The target was the transcriptional regulator EpsA from Methylophilaceae, in a sequence that may cover only one of its domains.

Target sequence: MKAEEKLNHNELEDDSIITLDDLNSLASKSLFIHSHFDLLLWLQGDIQQYIPHKLMIAAWGNFALGELHIDVVSPLPGLRTAKVATENFTGLLGNLFKYWETNSKSPFVLNMDKGIFNNQPLNCKDTRAQLQKMKLALVHGIKDLRGGQDCLYVFIDTSGKMPTSARKMASVLLPYIDSSLRQLEHLPEQLYRMPTASELAGLLSSRESEIMDWVKRGKTNQDIGMILNISAFTVKNHLQRIFKKLDVLNRAQAVNEYTRTFQA

Starting nanobody, numbered, like the target, sequentially along the chain: QVQLVETGGGLVQAGGSLRLSCATSGFTSTPPALGWYRQAPGKERELVASITKGGSTKYADSVKGRFTISRDNAKNTISLEMNSLKPDDTAVYYCNIDVPFDVVDPNWGQGTQVTVSS

Folding the sequences together gives this model.
Amino acid sequence: MKAEEKLNHNELEDDSIITLDDLNSLASKSLFIHSHFDLLLWLQGDIQQYIPHKLMIAAWGNFALGELHIDVVSPLPGLRTAKVATENFTGLLGNLFKYWETNSKSPFVLNMDKGIFNNQPLNCKDTRAQLQKMKLALVHGIKDLRGGQDCLYVFIDTSGKMPTSARKMASVLLPYIDSSLRQLEHLPEQLYRMPTASELAGLLSSRESEIMDWVKRGKTNQDIGMILNISAFTVKNHLQRIFKKLDVLNRAQAVNEYTRTFQA
Amino acid sequence: QVQLVETGGGLVQAGGSLRLSCATSGFTSTPPALGWYRQAPGKERELVASITKGGSTKYADSVKGRFTISRDNAKNTISLEMNSLKPDDTAVYYCNIDVPFDVVDPNWGQGTQVTVSS
Repeated sequence: MKAEEKLNHNELEDDSIITLDDLNSLASKSLFIHSHFDLLLWLQGDIQQYIPHKLMIAAWGNFALGELHIDVVSPLPGLRTAKVATENFTGLLGNLFKYWETNSKSPFVLNMDKGIFNNQPLNCKDTRAQLQKMKLALVHGIKDLRGGQDCLYVFIDTSGKMPTSARKMASVLLPYIDSSLRQLEHLPEQLYRMPTASELAGLLSSRESEIMDWVKRGKTNQDIGMILNISAFTVKNHLQRIFKKLDVLNRAQAVNEYTRTFQA
Repeated sequence: QVQLVETGGGLVQAGGSLRLSCATSGFTSTPPALGWYRQAPGKERELVASITKGGSTKYADSVKGRFTISRDNAKNTISLEMNSLKPDDTAVYYCNIDVPFDVVDPNWGQGTQVTVSS
């Protein structure tokens, strides 16, 4: 039957349990999150293999009274607009929190195919169009017994399949994600700041960025050397330093990371 | 761990009555709404009746006037009185939280079979 088959196929076979070394690396990188852009890079990098998502909704405050702070973090256009994010999600987040709280405070997954966001009062057509592409959501939170600022996180993806380990990984990783977010000012009160050219240059030098532009276009080390009037050996040395700076192992990975990080 | 145990099903003639009961445990707070669902062979599970913590009820059109849901928060139970039963009411009946979203959740109980003979 249609619904029965779709439920049976919502899960990926999965061995993506975080190692201690990877957890230490992820946690150490979280110490350097100073902006929502830093948070976005971290979520779209190290977090993705454990919690695949295109959109994260973060809420904290008093869910019983509906007094919530809400951030929407996504690389997708139209999903970062403040007009759409906060006022439109309070009712949904309240209902999700009530379910989470009554259901042993365990992570849970939602089917998005039935248009849960179609019933939200969204004013932006682009935001509605993007949300209609979403297939599954993973929901988890943390009770704040000391300060009464409970939190709930919703990780939403366009894939109709989710790793079987994702619920456990949400339990493991959410304290780090929550701590990192709480170090940032709330989005409506903090201007989202794009990195300056100087800050991007701090990751890669001017020459390294030139080299990556040509690598992205498919040029060989010899081609790049001729273009830049340097030896192919010099290009190779630059690429090895670039790989280290981008934390990648090969040329294809470097192009992917460069495109994600430096094409905003 | 949330557990849901349905009882009270059986075989009954058309026009007869049954009373279903659901024992709930493992909820960390009182659910805001609980409901009875049913699933006939080859069909999707459907909400039949729902009751809020405060006692407000709603019913599917197919059972309105024939079924009555009730709730005992102190005993953590809900019940479904089914009167004037029809062959079309034949299904496995389940209880669960009634929420306005679709959870991918293995949290269902075993259910209780209701069979209405013509």

Structures and outcomes alike were computed, with each effect judged at the interface of a predicted complex, and nothing was measured.

In our computational screen, Thr28Ile + Asp102Asn was predicted to weaken binding greatly relative to the starting design, which remained the working design. Thr28, in the nanobody's first binding loop, had used its side chain to hydrogen-bond to the backbone of target Glu101, while its own backbone paired with that of Thr102. Asp102, in the third loop, had bonded to target Asn111 through both backbone and side chain, and lay against Lys114. The mutant's own contacts could not be placed with confidence. Isoleucine has no hydroxyl with which to replace the threonine's hydrogen bond, and asparagine lacks aspartate's charge; either loss may have contributed.

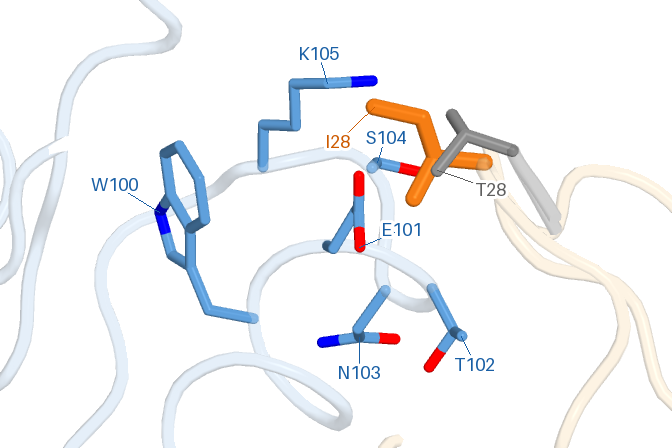
Thr28Ile laid onto the starting design's pose, with the old side chain in gray, the new one in orange and target residues, including Glu101, Thr102 and Ser104, in blue. Dashes in these pictures mark polar contacts in a single prediction; the text counts only contacts that most of the models share.

With Ile97Phe + Val104Gly installed, the nanobody was predicted to prove a far inferior binder, and neither mutation was kept. Both positions are in the third loop. Ile97 had packed against target Tyr99; Val104 had lain over Val109, Leu110 and Asn111, with its backbone bonded to Val109 and Arg167. No reliable placement emerged for the mutant. Glycine has no side chain to cover that strand, which may explain part of the loss, though the larger phenylalanine at 97 was changed at the same time.

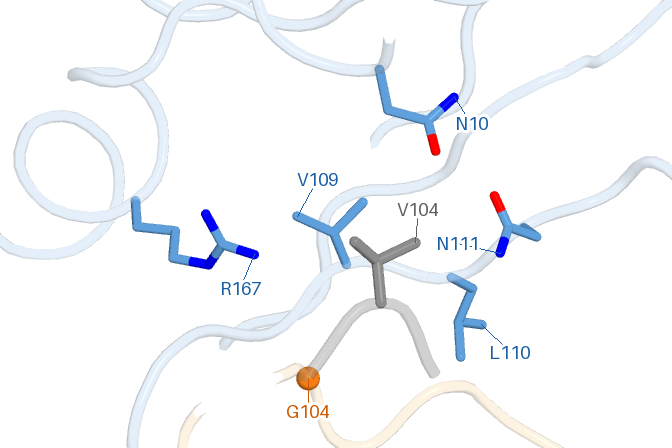
Val104Gly laid onto the earlier design's pose, beside target Val109, Leu110, Asn111 and Arg167.

Predicted binding of the target after Phe27Tyr + Phe101Gly deteriorated severely, so the working design stood. Phe27, at the first loop, had made only marginal contact with target Thr102. Phe101, in the third loop, had filled a surface formed by Asn95, Leu96, Tyr99 and Leu110. The mutant's interface could not be modelled with confidence. Losing the whole aromatic side chain at 101 is the likelier source of the damage, but the pair does not prove it.

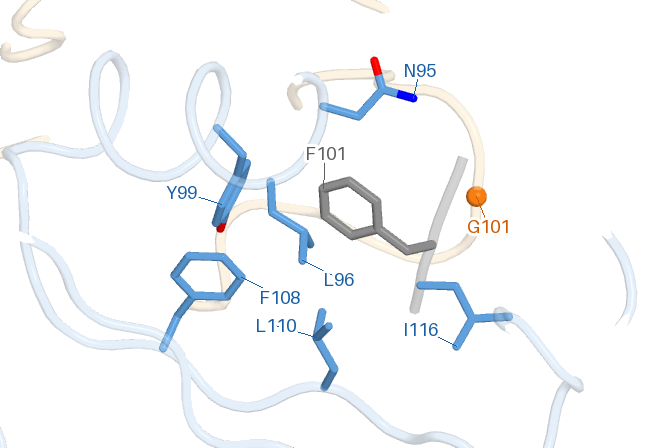
Phe101Gly laid onto the earlier design's pose, with target Asn95, Leu96, Tyr99 and Leu110 among the residues drawn.

For Pro32Val + Asp105Gly, the predicted outcome was a large loss of affinity, and the working design was unchanged. Pro32, in the first loop, had only grazed target Thr102, and Asp105, in the third, had held no lasting contact with the target. The mutant gave no dependable view of what replaced them. Those contacts do not explain so large a drop, and the two mutations were not separated.

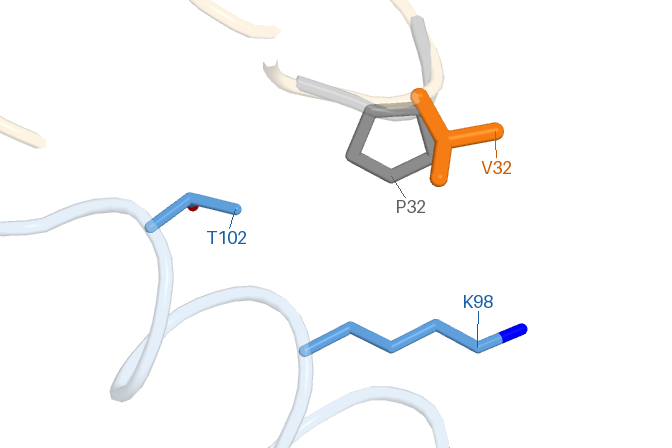
Pro32Val laid onto the earlier design's pose, near target Lys98 and Thr102.

In our computational screen, Thr28Leu + Asp102Gly was also predicted to weaken binding greatly, and the starting design was retained. The positions were those of the first mutant: Thr28 bonded to the Glu101 and Thr102 backbones and rested on Ser104, while Asp102 engaged Asn111. Again the new contacts remained uncertain. Leucine cannot form the threonine's side-chain hydrogen bond, and glycine removes the acidic group altogether, so the prediction was consistent with a need for polarity at one or both sites.

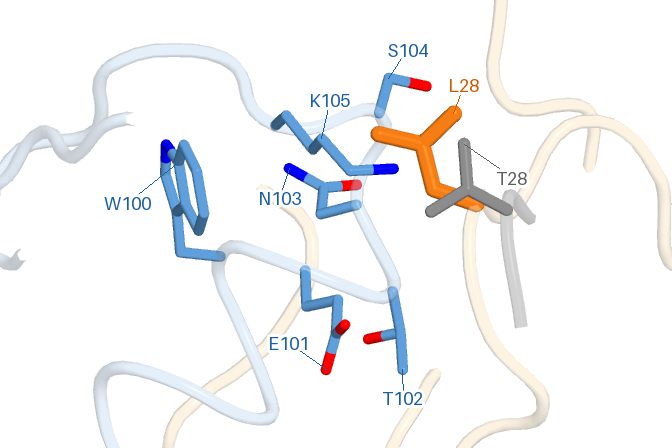
Thr28Leu laid onto the earlier design's pose, with Glu101, Thr102 and Ser104 among the target residues drawn.

With Val104Leu + Asp105Gln installed, the nanobody was predicted to be a far inferior binder, and the working design stayed as it was. Val104 had covered target Val109, Leu110 and Asn111 while its backbone bonded to Val109 and Arg167; its neighbor Asp105 had no steady partner. The mutant's arrangement was not predicted clearly enough to trace the change. Leucine keeps the nonpolar character of valine but is larger, so extra bulk against the strand may have been unwelcome. The glutamine could also have contributed.

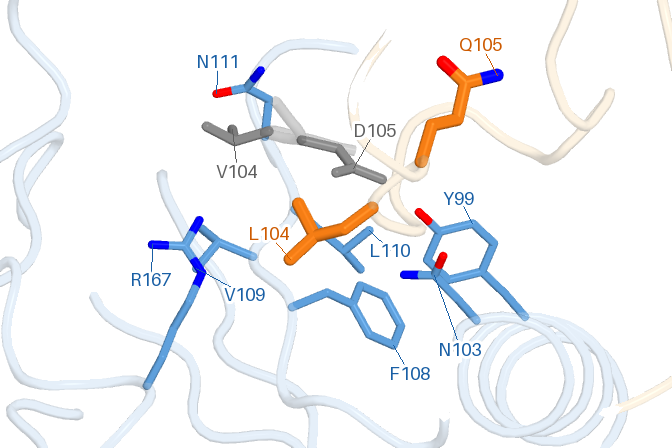
Val104Leu and Asp105Gln laid onto the earlier design's pose, with target Val109, Leu110, Asn111 and Arg167 among the residues drawn.

Predicted binding after Ser29Asn + Phe101Leu deteriorated greatly, and both mutations were dropped. Ser29, in the first loop, had made slight contact with target Glu101 and Thr102, whereas Phe101 had packed broadly over Asn95, Leu96, Tyr99 and Leu110. What the new side chains touched could not be established. Leucine is nonpolar but lacks an aromatic ring, so hydrophobicity alone may not have been enough at 101. The asparagine at 29 leaves that reading open.

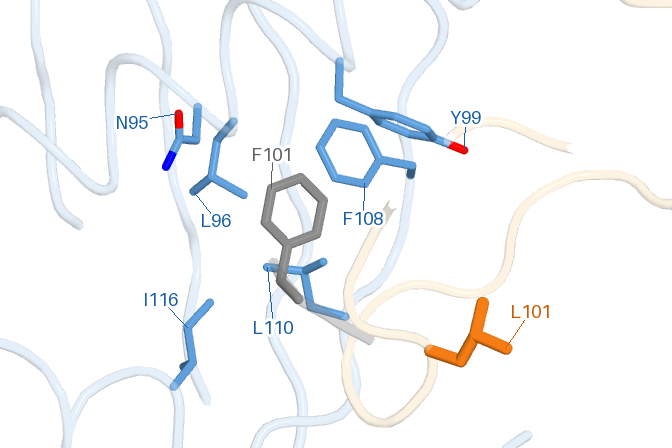
Phe101Leu laid onto the earlier design's pose, facing target residues that include Asn95, Leu96, Tyr99 and Leu110.

For Val99Ile + Pro100Thr, the predicted outcome was a clear loss of affinity, though not among the large ones, and the starting design remained in place. These neighbors in the third loop had packed on different target residues: Val99 on Tyr99 and Pro100 on Asn95. The mutant's contacts were not resolved with confidence. Isoleucine is somewhat larger than valine, and threonine brings a polar group where proline had none; either might have disturbed the packing.

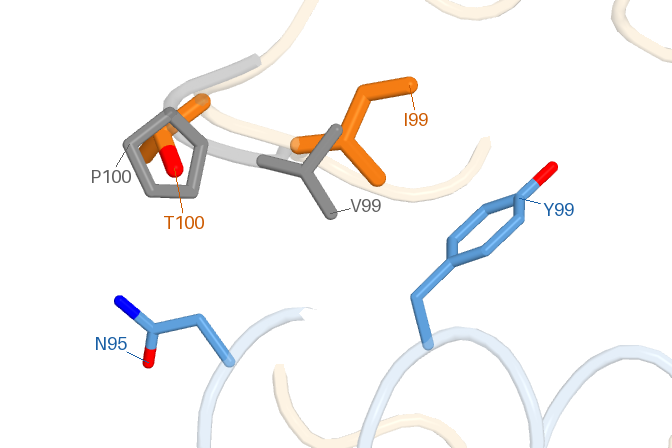
Val99Ile and Pro100Thr, with target Asn95 and Tyr99.

In our computational screen, Val103Tyr + Val104Gln was predicted to weaken binding greatly, leaving the working design untouched. Val103 had packed against target Tyr99 and Phe108, next to Val104 and its contacts along Val109, Leu110 and Asn111. The replacement interface was too uncertain to describe. Tyrosine is much larger than valine, and glutamine puts a polar side chain where a compact nonpolar one had been. Either change could plausibly have spoiled this part of the surface.

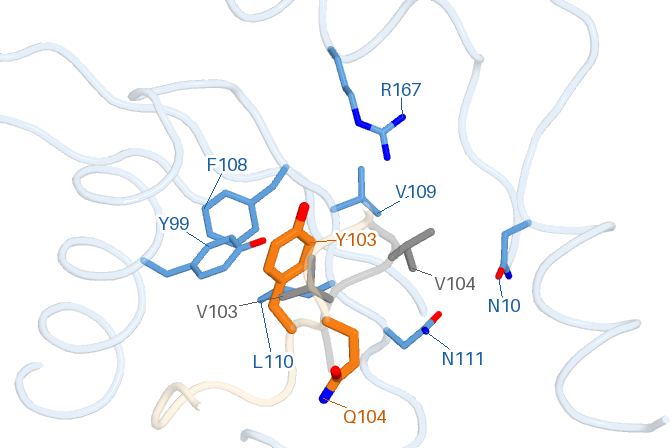
Val103Tyr and Val104Gln laid onto the earlier design's pose, with target Tyr99, Phe108, Val109 and Leu110 among the residues drawn.

With Thr28Asp + Asp102Ser installed, the nanobody was predicted to prove a far inferior binder, so Thr28 and Asp102 were both retained. Thr28 had bonded to the backbones of target Glu101 and Thr102; Asp102 had bonded to Asn111 and lain near Lys114. No trustworthy set of new contacts was available. Aspartate at 28 can still hydrogen-bond, but it places a negative charge near acidic Glu101, while serine at 102 removes one near Lys114. An unfavorable charge balance is therefore a reasonable inference.

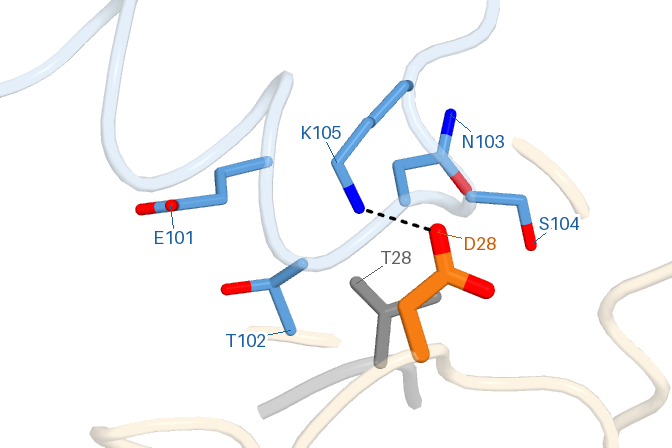
Thr28Asp, with target Glu101, Thr102, Asn103, Ser104 and Lys105.

Predicted binding after Lys53Asp + Ile97Pro improved, and the mutant became the working design, carrying both mutations forward. Residue 53, in the second loop, had no steady target contact before or after the change. At 97, proline kept the packing on target Tyr99 that isoleucine had provided. Elsewhere, Asn107 lost its hydrogen bond to target Asn103. The listed contacts therefore do not explain the gain, and credit cannot be divided between the two mutations.

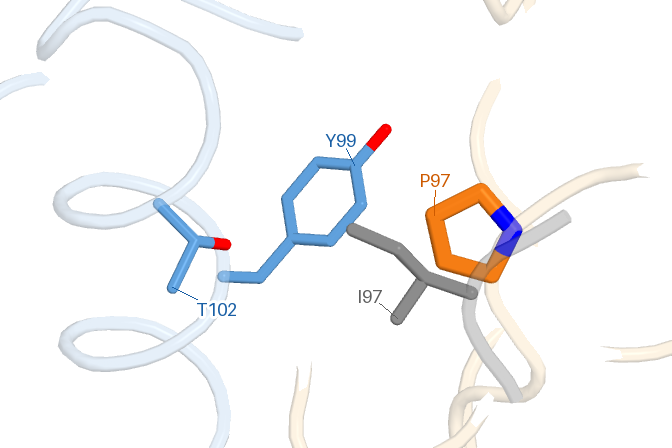
Ile97Pro, with target Tyr99 and Thr102.

For Asp53Leu + Val99Pro, tested on this new working design, the predicted outcome was a large loss of affinity, and Asp53 and Val99 were kept. Asp53 had no steady target contact, while Val99 packed on Tyr99. The mutant's binding arrangement was not confidently predicted. Leucine replaces a charged side chain with a nonpolar one at 53, but nothing in the contacts shows why that should matter, and the result alone could not say which mutation did the harm.

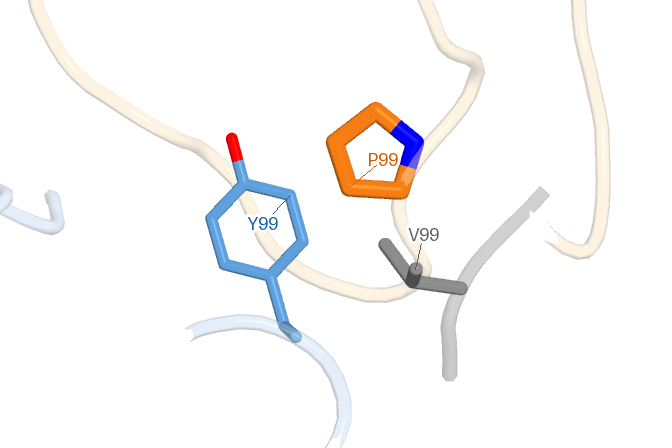
Val99Pro, with target Tyr99.

In our computational screen, Ser29Asp + Asp102Arg was predicted to weaken binding greatly, so neither was carried forward. Here the new contacts could be examined. Ser29 had lightly touched target Lys98 and Thr102; its aspartate replacement lay near Glu101, which has the same charge. Arg102 preserved the backbone bond to Asn111 and gained a salt bridge with target Asp113, but lost the aspartate's side-chain bond to Asn111. The new salt bridge evidently did not offset the pair's overall cost, to which repulsion near Glu101 may have contributed.

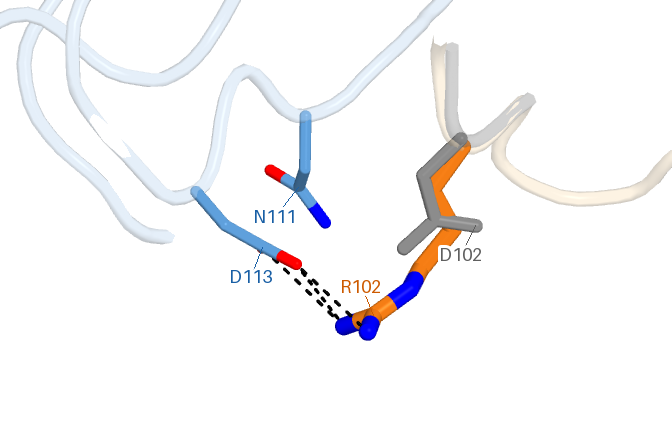
Asp102Arg, with target Asn111 and Asp113.

With Pro97Gly + Pro106Leu installed, the nanobody was predicted to be a far inferior binder, and the working design kept both prolines. Pro97 had packed on target Tyr99, while Pro106, farther along the third loop, had only skimmed that same residue. The mutant's contacts could not be assigned reliably. Glycine offers no side chain to cover Tyr99, a possible reason for the decline, although the bulkier leucine at 106 was never tested separately.

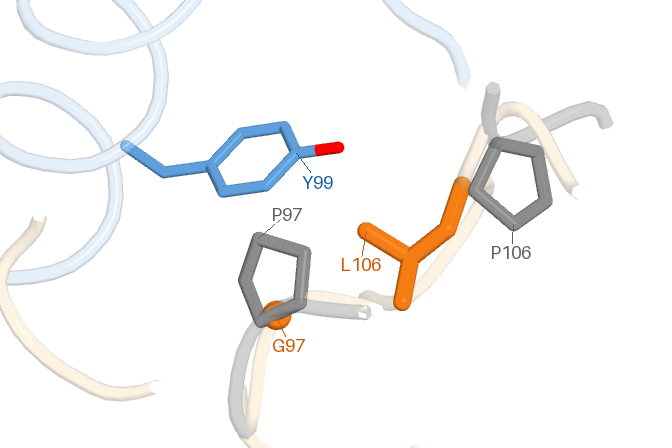
Pro97Gly and Pro106Leu laid onto the earlier design's pose, near target Tyr99.

Predicted binding after Thr28Val + Asp102Glu deteriorated plainly, but less than with the most damaging mutants, and the working design held. Val28 retained the backbone bond to target Thr102 but lost the side-chain bond to the Glu101 backbone and the packing on Ser104. Glu102 preserved both bonds to Asn111 and the packing there. Val104, itself unmutated, lost contact with Leu110. The missing hydroxyl at 28 offers a reasonable partial explanation, though the longer acid at 102 may also have had a cost.

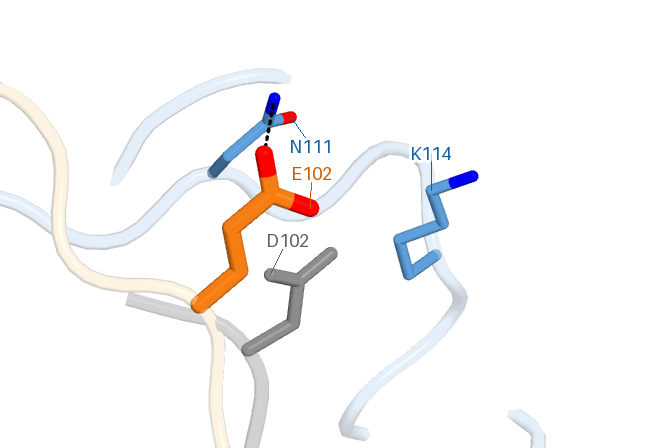
Asp102Glu, with target Asn111 and Lys114.

For Leu34Met + Val99Pro, the predicted outcome was a gain of affinity, and both mutations entered the working design. Residue 34, at the first loop, had no steady target contact as either leucine or methionine. Pro99 maintained the packing on target Tyr99 previously supplied by valine. The contacts do not account for the gain, nor do they show which mutation produced it. Val99Pro had accompanied a large predicted loss when paired with Asp53Leu, so its effect depended on its companions, or the leucine at 53 had been the main problem.

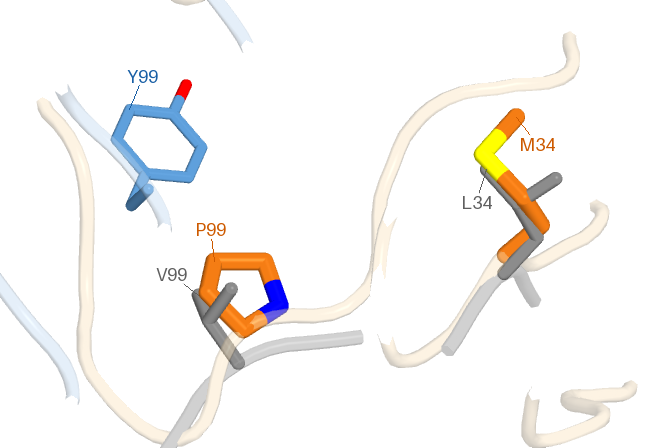
Val99Pro and Leu34Met, with target Tyr99.

The best design overall was this last mutant, carrying Leu34Met, Lys53Asp, Ile97Pro and Val99Pro; it was predicted to be far better than the starting nanobody, with moderate confidence in its interface.

Final nanobody: QVQLVETGGGLVQAGGSLRLSCATSGFTSTPPAMGWYRQAPGKERELVASITDGGSTKYADSVKGRFTISRDNAKNTISLEMNSLKPDDTAVYYCNPDPPFDVVDPNWGQGTQVTVSS

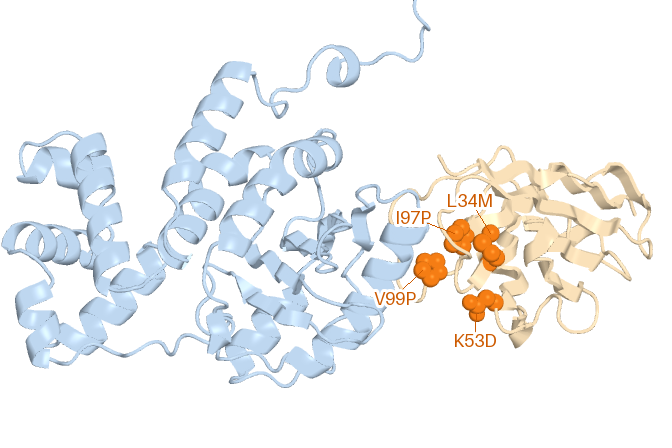
The whole final complex, with the target in pale blue, the binder in pale orange and the side chains that differ from the start shown as orange spheres.

The predictions favored a binder whose third loop covers target Tyr99 and the neighboring strand. Position 101 appeared to need phenylalanine's large aromatic side chain over Asn95, Leu96, Tyr99 and Leu110; glycine and leucine both accompanied large losses. Position 104 favored valine, compact and nonpolar, against Val109, Leu110 and Asn111, over glycine, leucine or glutamine. Valine at 103 also suited its place by Tyr99 and Phe108, though tyrosine was tested there only alongside a change at 104.

Prolines at 97 and 99 were compatible with packing on Tyr99 and belonged to the improved designs, but their separate contributions remained unknown. Pro100, against Asn95, was worth keeping on the limited evidence available. At 102, aspartate's small acidic side chain was favored for bonding Asn111; glutamate preserved those contacts yet still appeared in a weaker mutant. At 28, threonine combined modest size with a side-chain bond to the Glu101 backbone. Replacements at 28 were always tested with changes at 102, so neither position's importance was isolated.

The predictions advised against added negative charge near Glu101, lost aromatic bulk at 101, and polar or larger side chains at 104. They also urged caution away from direct contacts: aspartate at 53 and methionine at 34 accompanied gains that the interface did not explain, while paired changes involving 32, 105 or 106 accompanied large losses.